A binder for this WYL domain-containing protein from Pseudomonadota faces a mixed surface. A helix and neighbouring strands present greasy side chains alongside charged ones and exposed backbone, and any polar group that gets covered must give up its water.

The target sequence is: MPTKILLEAIARKNCIEAVYNRSAVKLAPHILYTRHGEIYLDAVTMAREGKPPREVKIGSFKVTGLSEVALAPDGFRTQPVFEPEAERYAGVTLFAIEP

The starting design, a 78-residue helical minibinder, is: MDVFELFFAYQLRRLRRVPESASEEELERALENLFRNNPEFVASVGDPPSPEELARFRRDAYRIFRRLLRRRRRRRAA

A model of the two together, with the target as the first chain:
Amino acid sequence: MPTKILLEAIARKNCIEAVYNRSAVKLAPHILYTRHGEIYLDAVTMAREGKPPREVKIGSFKVTGLSEVALAPDGFRTQPVFEPEAERYAGVTLFAIEP
Amino acid sequence: MDVFELFFAYQLRRLRRVPESASEEELERALENLFRNNPEFVASVGDPPSPEELARFRRDAYRIFRRLLRRRRRRRAA
Repeated sequence: MPTKILLEAIARKNCIEAVYNRSAVKLAPHILYTRHGEIYLDAVTMAREGKPPREVKIGSFKVTGLSEVALAPDGFRTQPVFEPEAERYAGVTLFAIEP
Repeated sequence: MDVFELFFAYQLRRLRRVPESASEEELERALENLFRNNPEFVASVGDPPSPEELARFRRDAYRIFRRLLRRRRRRRAA
């Protein structure tokens, strides 16, 4: 079920809320892709346990590790730290944010 | 628009080897290759999906691809 929510969030540029490694996170999802037979989401963390991050970074989240995934009302803009041409996405992109 | 329609439209735009004049069989083959090459994605459309849910998803995907192809042809003709 989280796949549909993640696709919607990327398409609409909405944040998501989820639990990852037993921590509540709010993410700005940018791209879904595969890595060695697993689906990954690269997203910018907007909050962890309700606190904003010290710095803006793109992180990799194994989709099977995301639980309680829900669309957040918050929108976001494509973050400059996202490099759509990075080699890790070449040939394995499932769905990516578009300008 | 349904979120899966957005996903399949995205995928169709990225299929370099599917020309505007592609036959229905060529599109179906491209869709089957997409599913075959992304088994993790197909598995993730449910919790996990039943065989019946997978069959419905595949039928819906084929229907969406056919619709998008018809729209592409109409734009070209206009």

Every structure and effect on binding here is a computed estimate, plausible perhaps, but not measured. Each mutant carries replacements in the binder and is compared with the baseline, the best design so far.

Would Q11F, replacing a first-helix glutamine that hydrogen-bonds to the backbone of target L94, mature affinity? No, predicted affinity stays flat, and the baseline stands. F11 finds no lasting partner. Elsewhere, the binder gains links to target A96 and E98 and loses contacts with L7 and G37, changes that may offset one another.

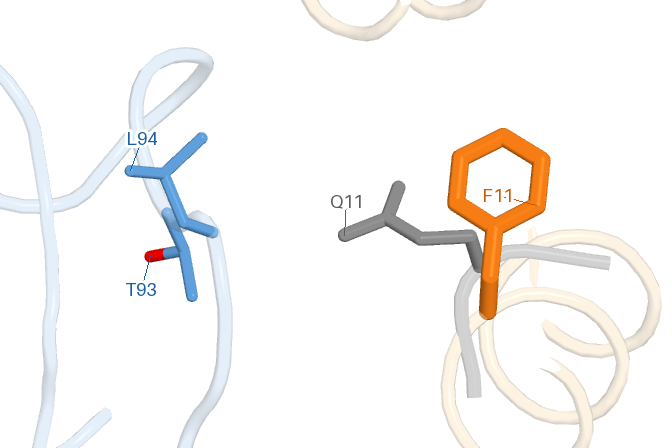
Q11F beside target T93 and L94, with the old side chain gray, the new one orange and target residues blue. Dashes in these pictures mark polar contacts in a single prediction; the text follows the consensus of the predictions, so the two can differ.

Binder F4 rests on target L7, and binder S44 hydrogen-bonds to target T3. Is the F4I and S44Y mutant an improvement or a regression? A predicted regression, so it is dropped. The binder cannot be placed reliably, leaving no contacts to show which replacement is responsible.

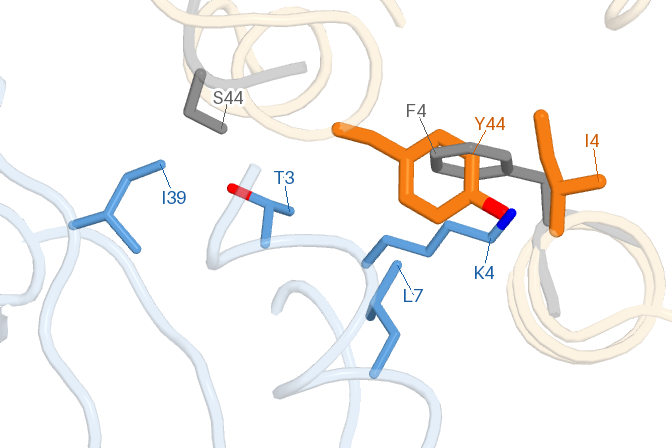
F4I and S44Y, with target T3, K4, L7 and I39.

Does E40I, at a second-helix position touching target G37 and I39, do anything to binding? Yes, it strengthens predicted binding and joins the baseline. I40 nestles against target T34, I39 and L94, while binder Y10, R17 and N37 gain polar contacts. A branched hydrocarbon probably suits this largely nonpolar patch better than a carboxylate, which is costly to strip of water.

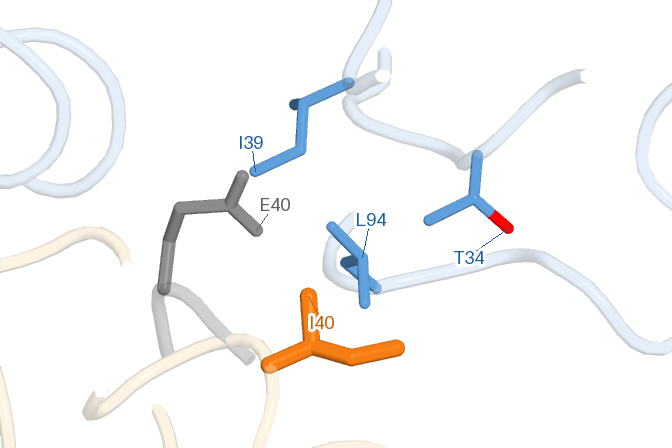
E40I, with target T34, I39 and L94.

Binder R13, in the first helix, forms a salt bridge with target E98. Does the R13P mutant show enhanced affinity? No, predicted affinity is greatly diminished, and arginine stays. No dependable binding arrangement emerges. Proline lacks the backbone NH that a helix uses for hydrogen bonding, so it probably distorts the helix as well as removing the charge.

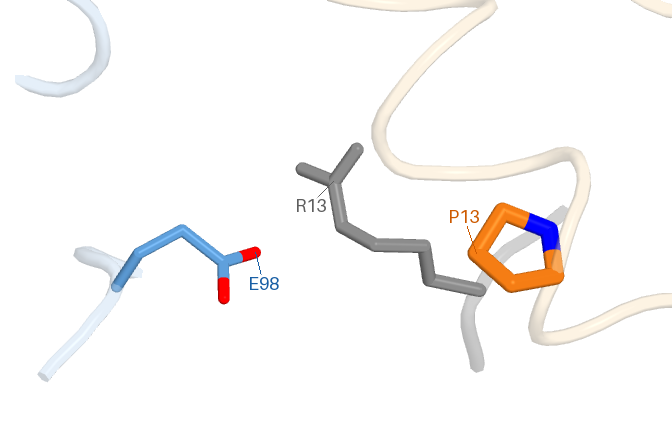
R13P, with target E98.

Binder Y10, also in the first helix, lies against target F95, A96 and E98 and hydrogen-bonds to the A96 backbone. Would Y10F count as affinity-maturing? Yes, the predicted gain is large, and this becomes the baseline. F10 gives up the hydrogen bond but extends its contacts to target T93 and L94. Binder M1, L6 and Q11 also gain contacts, though R14 loses a hydrogen bond. Without a hydroxyl to accommodate, the ring may settle more snugly along the strand.

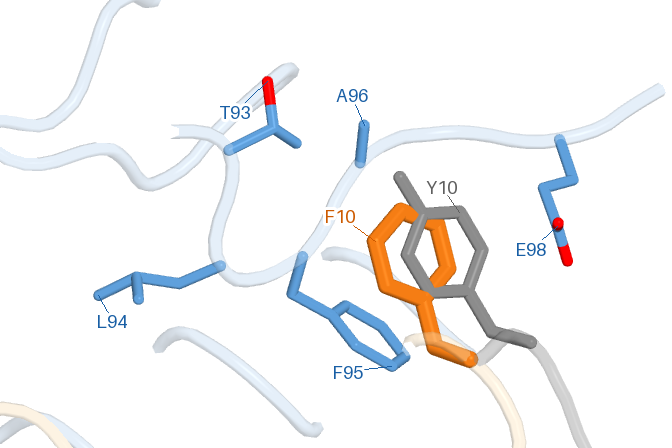
Y10F, with target T93, L94, F95, A96 and E98.

Binder V3 touches target K4 and L7, while binder N33 touches target G91. Is V3A with N33S a step forward or back? A large step back in predicted binding, and neither is kept. S33 still meets target G91, but A3 only grazes its former partners. Lost packing at position 3 is a plausible cause, although the pairing prevents a firm assignment.

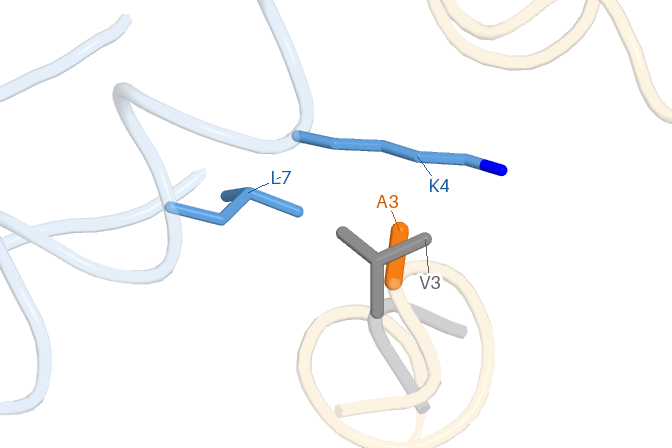
V3A, with target K4 and L7.

Does F10R, replacing the ring that spans target T93 to A96 and E98, affect binding at all? Yes, it weakens modelled binding, so F10 remains. R10 touches target F95, hydrogen-bonds to the A96 backbone and pairs with E98, while binder R17 loses its own bridge to that glutamate. The new polar links apparently fail to repay the loss of broad nonpolar coverage.

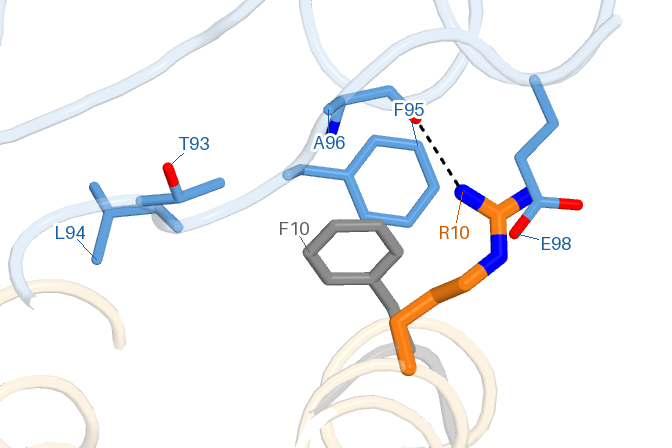
F10R, with target T93, L94, F95, A96 and E98.

Does F10V, exchanging that same ring for a branched aliphatic group, enhance affinity? No, expected affinity falls sharply, and the mutant is set aside. V10 reaches only target F95, and binder Q11 loses its hydrogen bond to target T93. Being hydrophobic seems insufficient here without the reach of the ring.

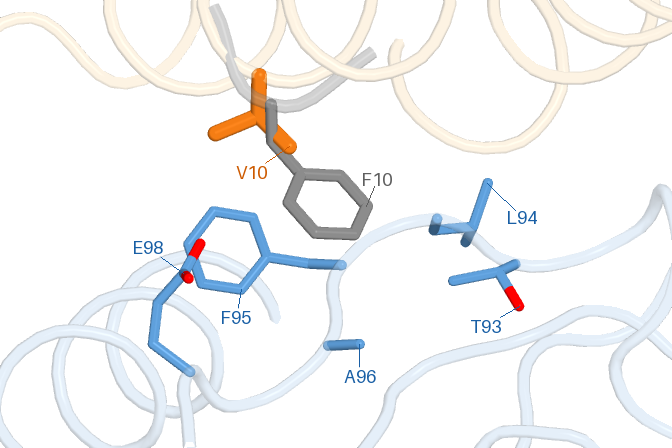
F10V, with target T93, L94, F95, A96 and E98.

Binder F41, in the second helix, sits against target T3, L7 and L94. Would F41H mature affinity? No, it severely erodes predicted affinity, and F41 stays. H41 holds no consistent contact, and the neighbouring binder residues I40 and S44 lose packing too. The smaller, more polar ring is probably a poor match for the two leucines.

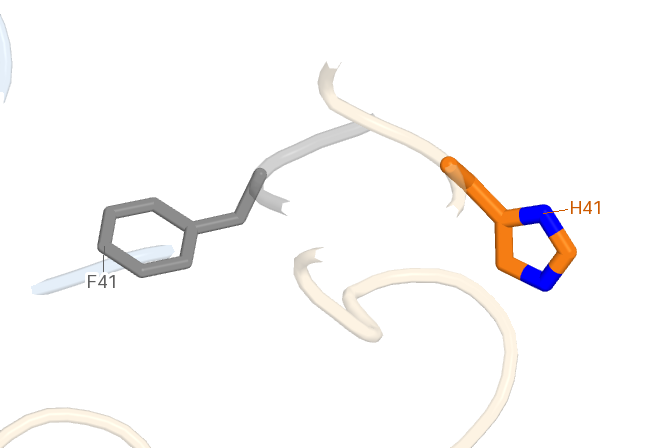
Close-up of F41H on the binder.

Is R13E, which reverses the charge of a residue paired with target E98, an improvement or a regression? Neither, as it is predicted to perform on par, and the baseline holds. E13 has no stable target contact, and binder F10 no longer touches target E98. This salt bridge looks dispensable, which supports helix distortion as the explanation for the proline result.

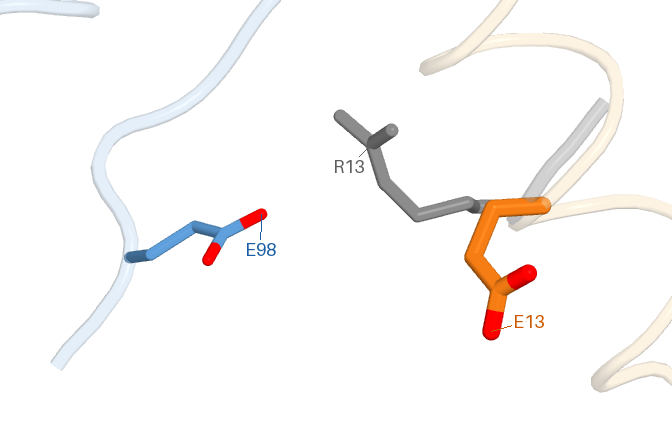
R13E, with target E98.

Binder V3 contacts target K4 and L7, and binder R14 leans on target T93. Do V3L and R14Q together change binding? Not really, the pair is computed to be neutral and is not adopted. L3 keeps the same partners, Q14 just brushes target E98, and binder V45 gains contact with target T3. Leucine plausibly does the job of valine, though opposing effects could be hidden in the pair.

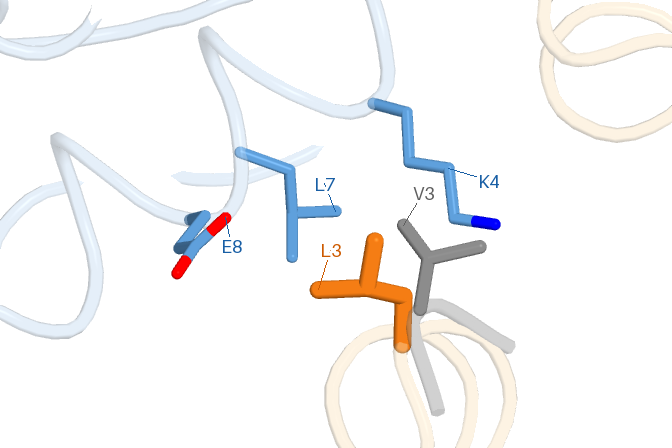
V3L, with target K4, L7 and E8.

Binder D47 lies in a loop with no regular target partner. Does the D47E mutant show enhanced affinity? No, predicted affinity is comparable, so D47 stays. The longer E47 forms a salt bridge with target K4, and the backbone of binder S44 hydrogen-bonds to target T3. The ion pair may gain little over the hydration it displaces.

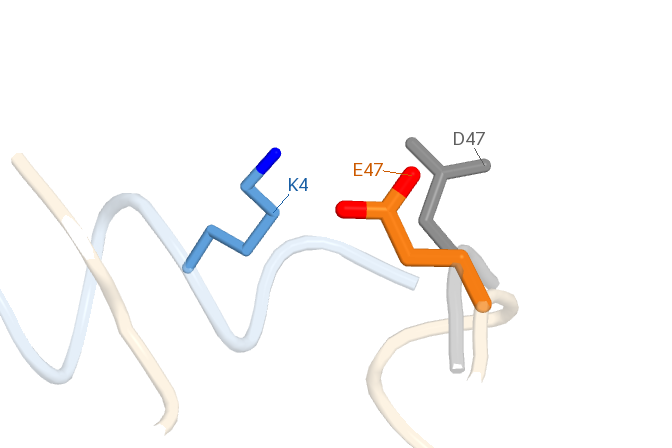
D47E, with target K4.

Binder M1, at the start of the chain, touches target E8, and binder F7, in the first helix, touches target L94. Would M1F with F7N be affinity-maturing? Yes, predicted affinity rises, and both enter the baseline. F1 covers target L7 and E8, N7 hydrogen-bonds to the backbone of target L94, and the backbone of binder S44 bonds to target T3. Added packing and a satisfied backbone group may both help, but neither replacement can be credited alone.

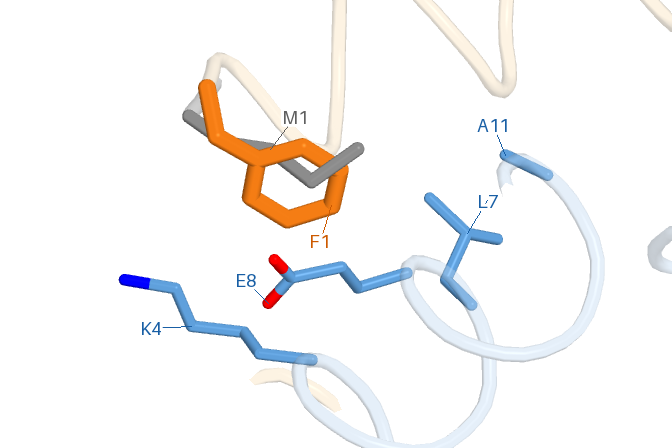
M1F, with target K4, L7, E8 and A11.

Neither binder S23, in a loop, nor R75, in the third helix, stays in contact with the target. Is S23T with R75Y better or worse for binding? It is predicted to be on par, and the baseline is unchanged. The new side chains do not engage the target either, which probably explains the result.

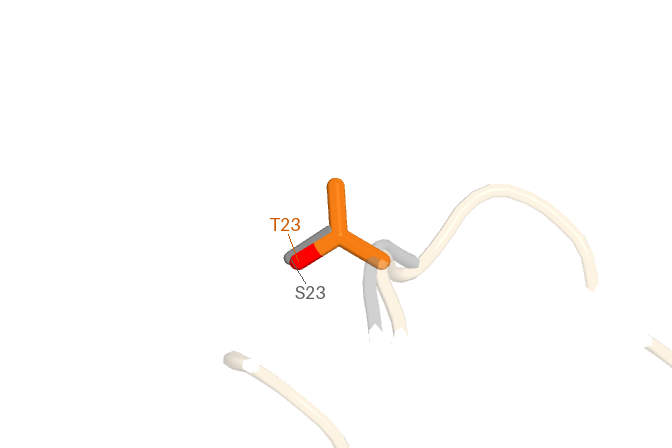
Close-up of S23T on the binder.

Binder Q11 hydrogen-bonds to the backbone of target T93 and L94, while binder I40 rests on target T34 and I39. Does Q11E with I40T do anything to binding? Yes, it greatly weakens predicted binding and is discarded. The binder's placement becomes too uncertain to read contacts from. A charge facing backbone carbonyls or a hydroxyl in the greasy patch could be costly, but the two cannot be separated here.

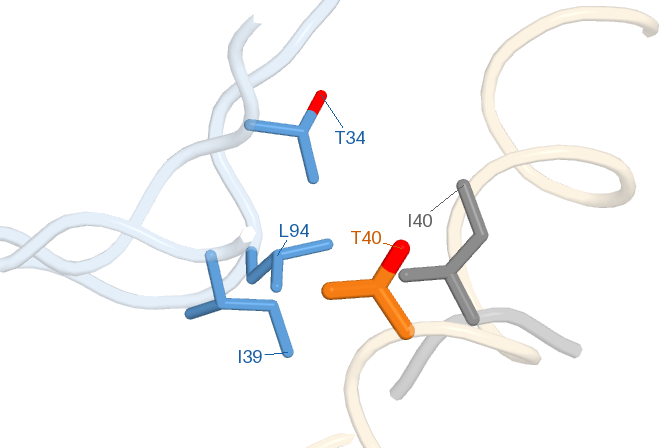
I40T, with target T34, I39 and L94.

Does L6A, at a first-helix position touching target L7, enhance affinity? No, modelled affinity is comparable, and L6 is retained. A6 touches target F95 instead, and binder F1 picks up target A11, perhaps compensating for the lost bulk.

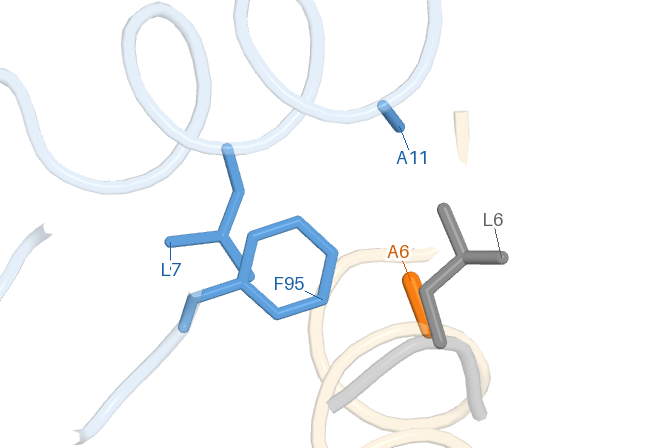
L6A, with target L7, A11 and F95.

The best design overall carries M1F, F7N, Y10F and E40I. It is predicted to bind far better than the start, with a confidently modelled interface.

Its sequence is: FDVFELNFAFQLRRLRRVPESASEEELERALENLFRNNPIFVASVGDPPSPEELARFRRDAYRIFRRLLRRRRRRRAA

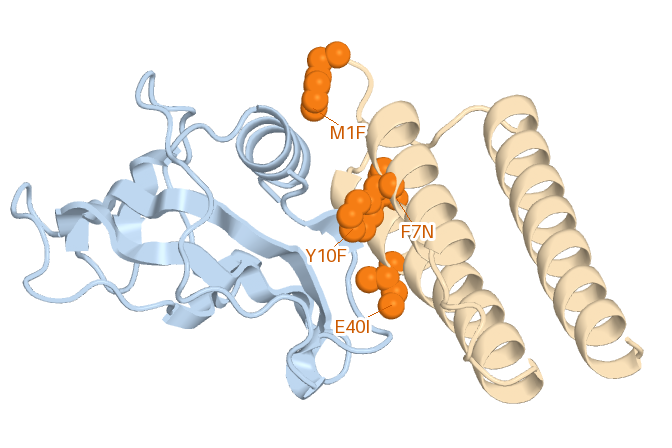
The whole final complex, with the target pale blue, the binder pale orange and side chains that differ from the start as orange spheres.

The predictions favor a binder anchored by well-fitted nonpolar side chains. At binder position 10, phenylalanine spreads along the target strand around L94 and F95 and outperforms tyrosine, arginine and valine. Position 41 prefers phenylalanine to histidine against target L7 and L94, and position 40 prefers isoleucine to glutamate beside target T34 and I39.

Paired replacements give less certain support for valine or leucine at binder position 3, and for phenylalanine at position 1 together with asparagine at position 7. That asparagine and Q11 offer neutral amides to the target backbone, although Q11 can give way to phenylalanine in the starting design without a clear predicted cost.

Salt bridges from binder positions 13 and 47 make little computed difference. What the predictions favor avoiding is proline within the first helix, a small side chain at position 10, and polar or charged groups at the nonpolar anchors.